# Designing a minibinder against the polymerase subunit RPABC3

The target was DNA-directed RNA polymerases I, II, and III subunit RPABC3, from Ochrophyta.

Target sequence: MATATSARVTLFEDIFEITHLNPEGKKFDLVNRLSATGTTFECDLLLDYNCQIYSLLEGEKMTLVLASTLNLDGTPDDHTSYNPATSHNNELTLADNYEYVMHGRVFDVSYKKDGVVVIAISFGGLLCRLTGDQRHLSSVLPDMRLYVLIKKD

Starting binder sequence: GKKLSEEAEEIIEKVLKLFIDDPQVVYLKKKGKEKIEEAVEKQKEEAKERLEEAIEENPKEEFDASDIDRELLRAYLKKFFGLN

In silico complex, binder last:
């Protein structure tokens, strides 16, 4: 229902094909690190996720969105009062269109040669690193608080 | 021989507050909030242990306490995540 409004809040969106789980070996029992490549923008993704509560496998495709707010009308989220793990307030949010959502903070934005940017985000201690063309990732800024929203295709 | 400096303790506390103690998973379809909170808390205990190990492996007595907080936080987070 609210697809047009959610498009305004989107900092980045693509479908990623998962190429490897734990390419350098598994370091924590509860966390997988996946590598994936975006199908539209060809961004490279490295993502930690809680594999005790959410399952992703090599060869699967997933929609991944970075958003600055979960409000469907696109109004800013104050990031100080959003309720983790709760959604009983009678209002739908962007999260309701997805399966697994994390809140986090950008800790590094590094510009490389030829217009490539490397973005690193900590989602409460779980890494998200995106590498790709800065024109597709320019809305992601240092110290920004944001959400990653994931669903399997 | 002595304990971590006050600067190192401040760095650890800031990293924990800003980047590791964040709520993390805030929504999981078909799961109740108790299940999400349990899984997140368990993973955060592992993450804290890893942060302490990363700082112990590379104590920075040469870091200036007046250095830019962002640069130092970036360095420890990159080490924590195994990035270069």

All structures and binding outcomes described here were predicted by computer, and none was measured.

## Helix contacts around the target's Gly125

The first candidate carried glycine in place of Ile20, in the binder's first helix. Its predicted affinity stayed level with that of the reference, the best design so far and at this stage the starting one. Isoleucine had rested against the target's Gly125, whereas glycine made no lasting contact. The binder's Phe19 moved against Gly125, perhaps compensating, but lost other contacts.

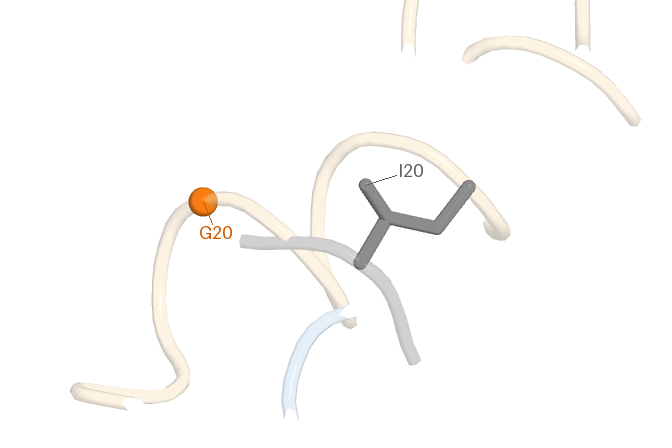
Glycine in place of Ile20, with the old binder laid onto the new pose; close-ups show old side chains in gray, new ones in orange and target residues in blue, though none is near enough to appear here. Dashes in these pictures mark polar contacts in a single prediction; the discussion ignores those that don't recur across predictions.

With phenylalanine in place of Gln43, in the second helix, the modelled grip was no tighter or looser than before. The ring kept glutamine's contacts with the target's Val31 and Leu126 and also reached Phe28 and Gly125. It suited this nonpolar patch, but losses elsewhere, including a hydrogen bond from the binder's Asp22 to the target's His103, may have offset any gain.

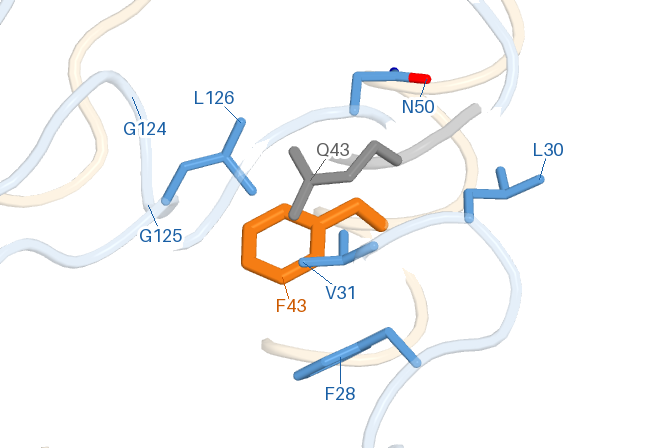
Phenylalanine in place of Gln43, with the target's Phe28, Val31, Gly125 and Leu126.

Predicted binding suffered with asparagine in place of Gln43 and alanine in place of Lys44. Glutamine had lain against the target's Val31 and Leu126, and lysine had grazed Gly124. The shorter side chains may have left this surface uncovered, but the complex could not be modelled reliably, so the cause remained uncertain.

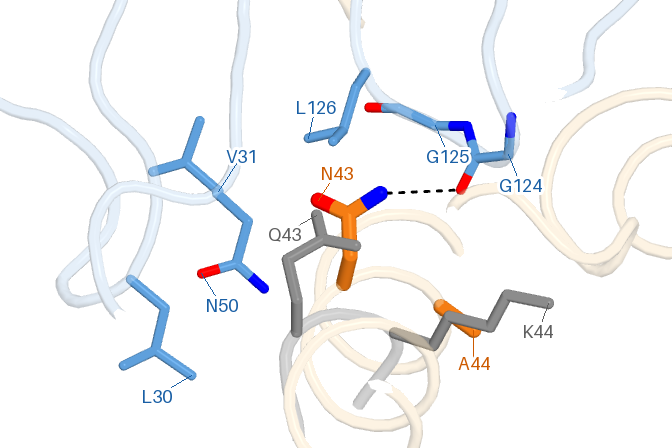
Asparagine in place of Gln43 and alanine in place of Lys44, with the target's Val31, Gly124 and Leu126.

## The loop before the strand and the charged flank

For glutamine in place of Val25 and valine in place of Lys31, in the loops on either side of the binder's strand, computed affinity stayed level. Val25 had nestled among the target's Ile53, Tyr100 and Met102, while glutamine only brushed Val101. Position 31 remained at the edge of the target's Ile53. A new salt bridge between the binder's Lys29 and the target's Asp96 may have made up for the lost nonpolar contact.

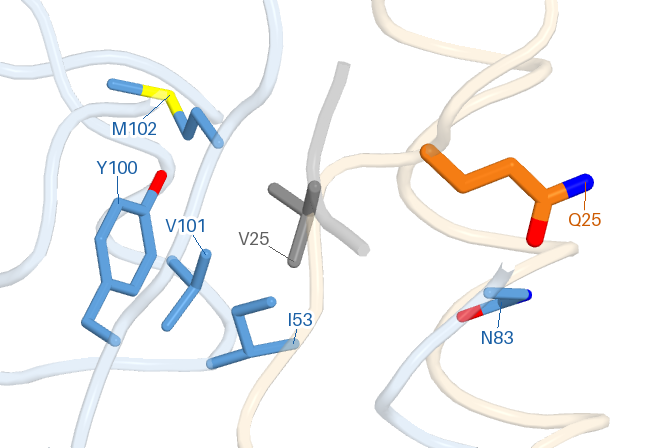
Glutamine in place of Val25, with the target's Ile53, Tyr100, Val101 and Met102.

The candidate with glutamate in place of Lys42 and of Arg74 was predicted to hold the target as firmly as the reference did. Position 42 still touched the target's Leu30. In the third helix, a salt bridge to the target's Asp108 gave way to neighbouring negative charges, while the binder's Arg70 gained a hydrogen bond to the backbone of the target's Phe107. The bridge thus appeared dispensable.

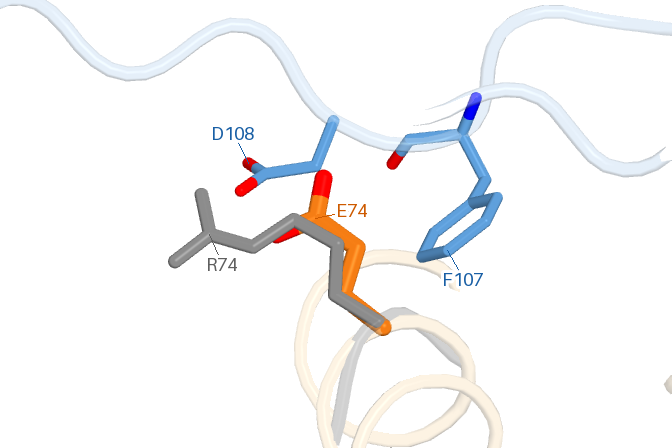
Glutamate in place of Arg74, with the target's Phe107 and Asp108.

Modelled binding was likewise unaffected by tyrosine in place of Asp22 and leucine in place of Arg74. The loop aspartate had bonded to the target's His103 and paired with Arg145; tyrosine lay along His103, Gly104 and Arg105 and hydrogen-bonded to both arginines. Leucine exchanged the bridge to the target's Asp108 for contact with Phe107. Uncharged contacts seemed able to stand in for ionic ones here.

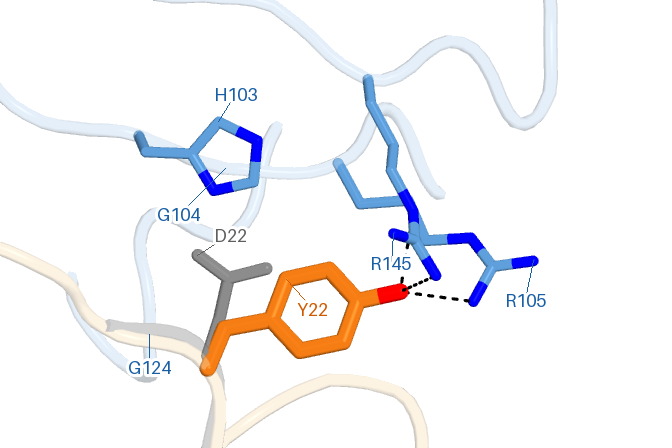
Tyrosine in place of Asp22, with the target's His103, Gly104, Arg105 and Arg145.

With alanine in place of Val26 and phenylalanine in place of Gln43, predicted affinity again stayed level. In the strand, alanine kept valine's side-chain contact and backbone hydrogen bond with the target's Val101, but gave up Pro84, Ala85, Met102 and Tyr147. Phenylalanine covered the same patch as before. The backbone pairing may have mattered more than side-chain reach. None of the mutations so far was retained.

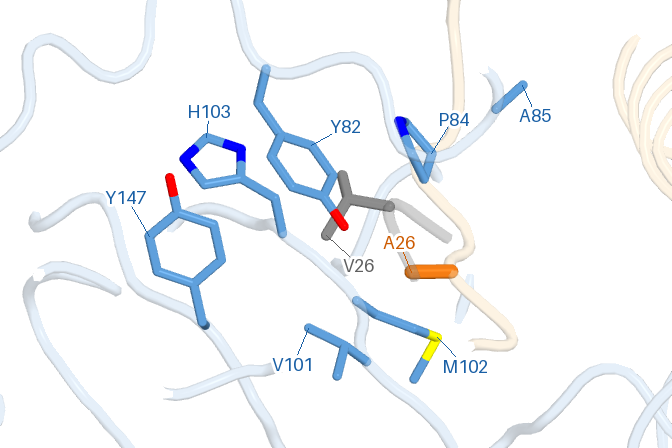
Alanine in place of Val26, with the target's Pro84, Val101, Met102 and Tyr147.

## The strand and the end of the third helix

Alanine in place of Leu28, in the strand, gave a tighter predicted grip, and this candidate became the reference. Leucine had pressed against the target's Ile53, Tyr54 and Tyr100. Alanine only skimmed Ile53, Glu99 and Tyr100, and the binder's Lys31 settled against the target's Ile53. Since a smaller side chain did better, leucine had probably crowded the site.

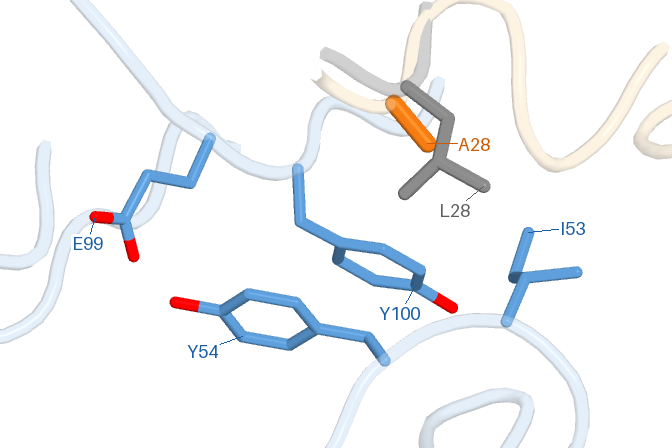
Alanine in place of Leu28, with the target's Ile53, Tyr54, Glu99 and Tyr100.

With proline in place of the neighbouring Tyr27, computed binding suffered, and the mutation was dropped. Tyrosine had touched the target's Ala95 and Val101 and formed a backbone hydrogen bond with the latter; proline kept only Ala95. The binder's Val25 now paired with the target's Val101, and its Gln24 lost bonds to the target's His103 and Gly124. Proline has no amide hydrogen to donate, which probably disturbed the alignment of the strands.

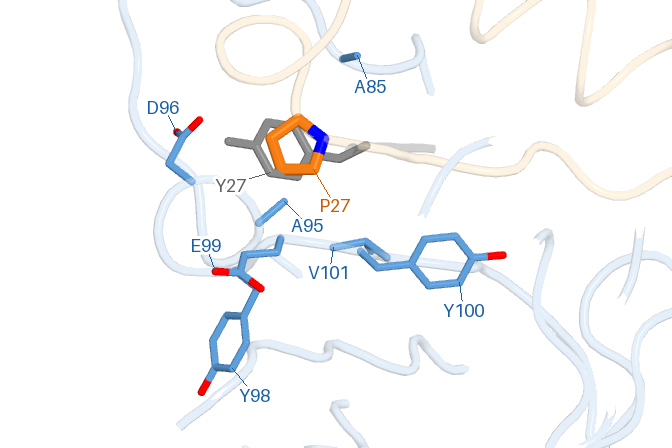
Proline in place of Tyr27, with the target's Ala95 and Val101.

For tyrosine in place of Phe81, in the third helix, predicted affinity stayed level, and the reference stood. Phenylalanine had sat among the target's Phe107, Ser122, Gly125, Leu126 and Leu127, with its backbone bonded to Arg33. Tyrosine held no persistent contact, and the contacts did not explain why so large a loss cost so little.

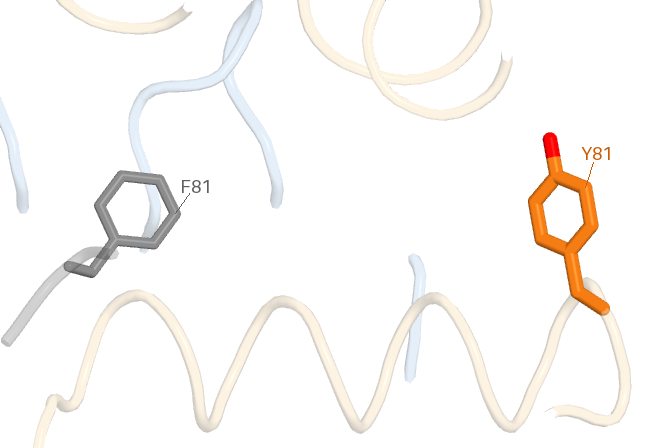
Tyrosine in place of Phe81, with the old binder laid onto the new pose and no target residue near enough to draw.

## The loop beside the target's His103

The modelled grip tightened with glycine in place of Gln24 and lysine in place of Arg74, and both were carried forward. Glycine kept the backbone hydrogen bond to the target's His103 but shed glutamine's contacts with Gly124 and Leu126. The binder's Gln43 now bonded to the backbone of the target's Gly124, and Lys74 preserved the bridge to the target's Asp108. Extra room in the loop was a plausible cause, although the mutations were not tested separately.

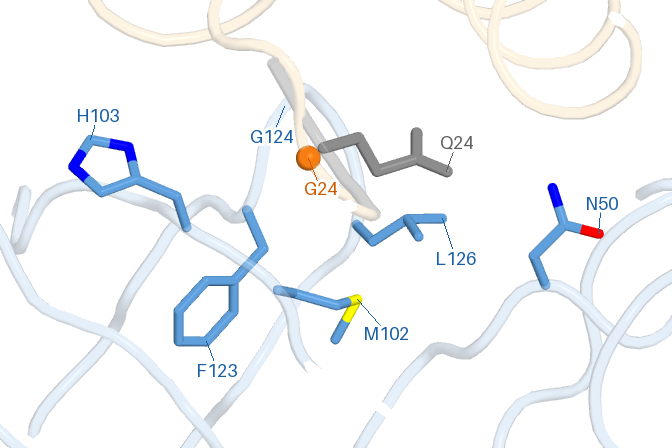
Glycine in place of Gln24, with the target's His103, Gly124 and Leu126.

Predicted binding suffered with glutamate in place of the new Gly24, so glycine stayed. Glutamate kept the backbone bond to the target's His103, touched Gly124 and Leu126 and hydrogen-bonded to Asn50. However, the binder's Asp22 and Val25 lost the target's His103 and Met102, respectively. The result suggested that a long polar side chain displaced its neighbours or was costly to bury here.

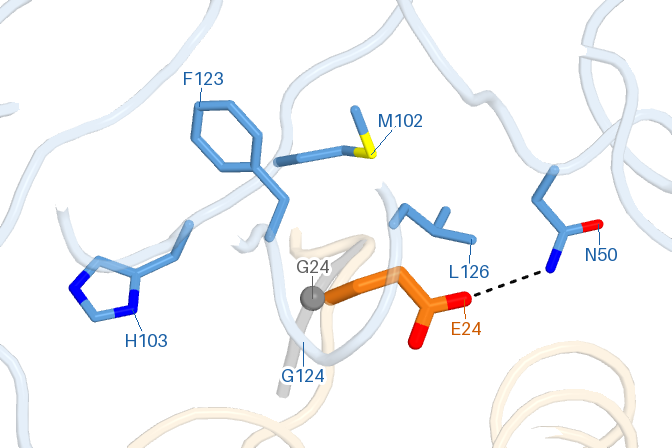
Glutamate in place of Gly24, with the target's Asn50, His103, Gly124 and Leu126.

For glycine in place of Pro23 and tyrosine in place of Lys31, computed affinity rose, making this candidate the reference. Proline had leaned on the target's Tyr82, whereas glycine lay lightly beside His103, Phe123 and Gly124. Tyrosine, like lysine, met the target's Ile53, which the binder's Ala28 now contacted more fully. The binder's Asp22 traded the target's His103 for a bridge to Arg145. A more flexible loop, better cover for the target's Ile53, or both could have been responsible.

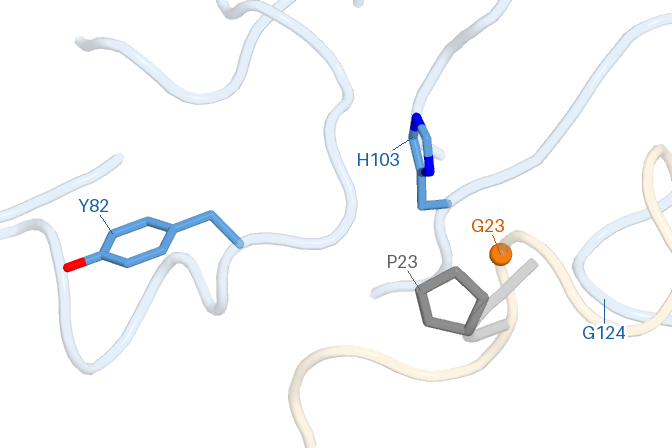
Glycine in place of Pro23, with the target's Tyr82, His103 and Gly124.

## The second and third helices and their surroundings

Leucine in place of Glu37, in the second helix, left the predicted grip unchanged and was not kept. Glutamate had scarcely reached the target's Asn83, while leucine rested on Pro84 and Ala85. This nonpolar gain may have been balanced by the loss of the bridge between the binder's Asp22 and the target's Arg145.

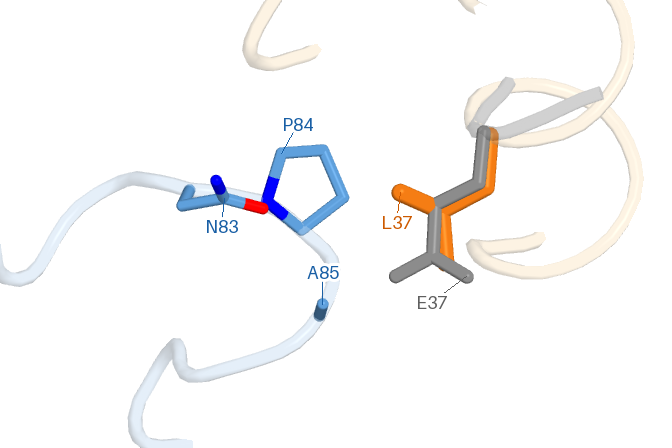
Leucine in place of Glu37, with the target's Asn83, Pro84 and Ala85.

Modelled binding was unaffected by isoleucine in place of Leu77 and tryptophan in place of Phe81, and neither was adopted. Isoleucine retained contact with the target's Phe107. Tryptophan kept the target's Arg33 and Leu127, reached Phe28 and hydrogen-bonded to the backbone of Gly125, but left Phe107, Ser122 and Leu126. The larger ring apparently exchanged one set of contacts for a comparable one.

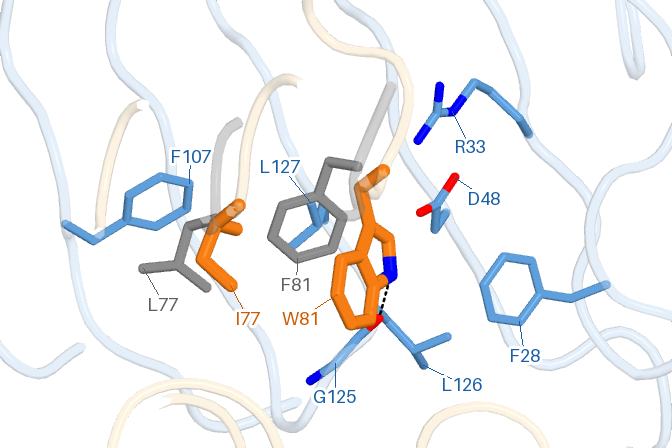
Tryptophan in place of Phe81 and isoleucine in place of Leu77, with the target's Phe28, Arg33, Phe107, Gly125 and Leu127.

With leucine in place of Lys44 and histidine in place of Phe80, predicted affinity fell sharply, and the reference stood. Lysine had lain against the target's Gly124, which leucine only grazed. Phenylalanine had covered the target's Gly125, from which histidine withdrew. Exposed glycines let side chains approach the backbone closely, so losing this cover may have been costly, as may a disturbance of the binder's own fold. Neither mutation could be blamed individually.

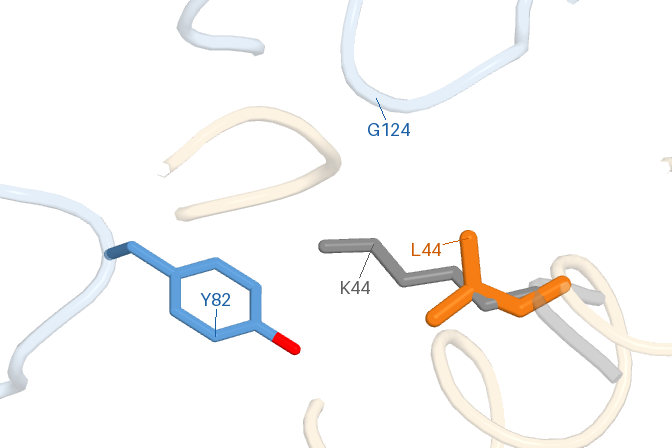
Leucine in place of Lys44, with the target's Tyr82 and Gly124.

The computed grip was also much looser with arginine in place of Val25 and methionine in place of Ala39, and both were discarded. Arginine abandoned the target's Ile53, Tyr100 and Met102 for His79, Tyr82 and His103. Methionine still met the target's Gln52 and Ile53 but lost alanine's backbone bond to Asn50. The binder's Val26 also lost its pairing with the target's Val101. Because glutamine had been tolerated at position 25, added bulk or charge displacing the strand seemed a likelier cause than the loss of valine alone.

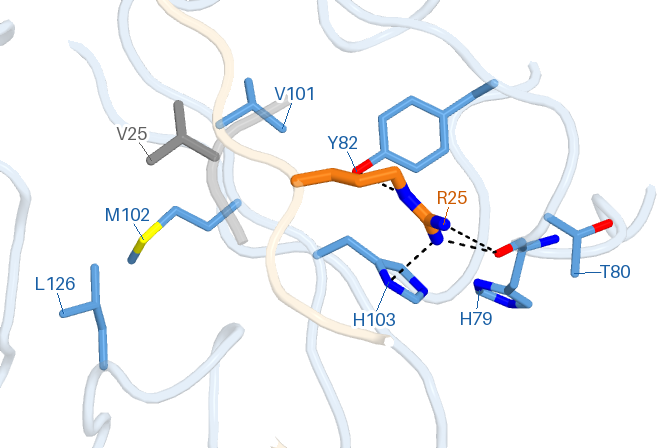
Arginine in place of Val25, with the target's His79, Tyr82, Met102 and His103.

## The strand beside the target's Tyr100

With leucine in place of Ala28, predicted binding suffered, so alanine remained. Alanine had touched only the target's Ile53, and leucine added Tyr54 and Tyr100. However, the binder's Ala39 and Lys44 lost the target's Gln52 and Gly124, respectively. This reversal supported the inference that bulk here hindered the seating of the rest of the binder.

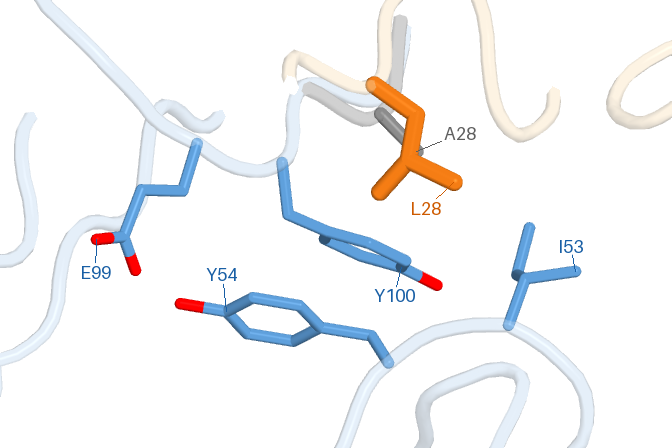
Leucine in place of Ala28, with the target's Ile53, Tyr54 and Tyr100.

For lysine in place of Tyr27, modelled affinity rose, and the mutation was kept. Lysine gave up tyrosine's contact with the target's Glu99 but preserved those with Ala95 and Val101, including the backbone pairing that proline had lost. It also hydrogen-bonded to the backbones of the target's Ala95 and Tyr98. Backbone carbonyls are good partners for an ammonium group, which probably explained the gain.

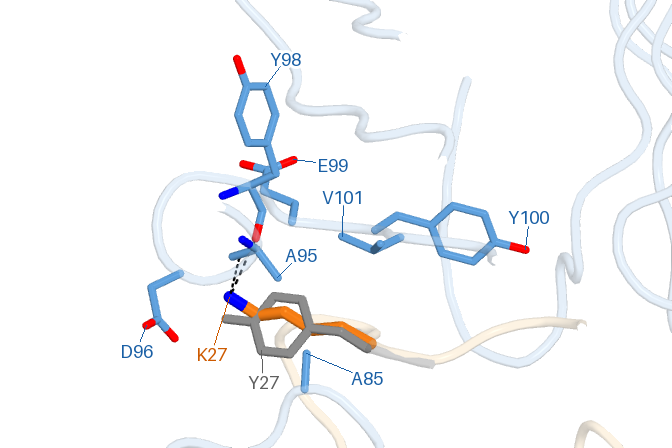
Lysine in place of Tyr27, with the target's Ala95, Tyr98 and Val101.

## What the target wants from a binder

That candidate was the best overall, with a confidently modelled interface and far stronger predicted binding than the starting design. It differed from the start at Gly23, Gly24, Lys27, Ala28, Tyr31 and Lys74.

Final binder sequence: GKKLSEEAEEIIEKVLKLFIDDGGVVKAKKYGKEKIEEAVEKQKEEAKERLEEAIEENPKEEFDASDIDRELLKAYLKKFFGLN

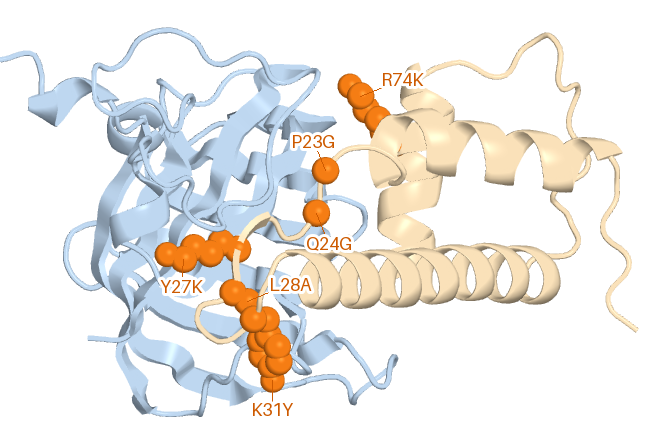
The final complex, with the target in pale blue, the binder in pale orange and side chains that differ from the start as orange spheres.

The predictions favored an interface built on backbone pairing between binder positions 24 to 29 and the target's Glu99, Val101 and His103. Along this stretch they favored glycine at 24, compact valines at 25 and 26, a lysine reaching backbone carbonyls at 27 and a small side chain at 28. Glycine at 23 and tyrosine at 31 were supported only as a pair.

In the helices, the favored design kept the binder's Phe19, Leu77 and Phe81 on the target's nonpolar surface around Phe107 and Leu127, and its Gln43 and Lys44 against the target's Gly124. Position 81 tolerated other aromatic residues, and the salt bridges at 22 and 74 appeared replaceable.

The predictions disfavored glutamate at 24, proline at 27 and leucine at 28. They also counted against shortening 43 and 44 together, leucine at 44 with histidine at 80, and arginine at 25 with methionine at 39. Overall, they favored a closely seated strand with its backbone bonds intact over additional side-chain contact.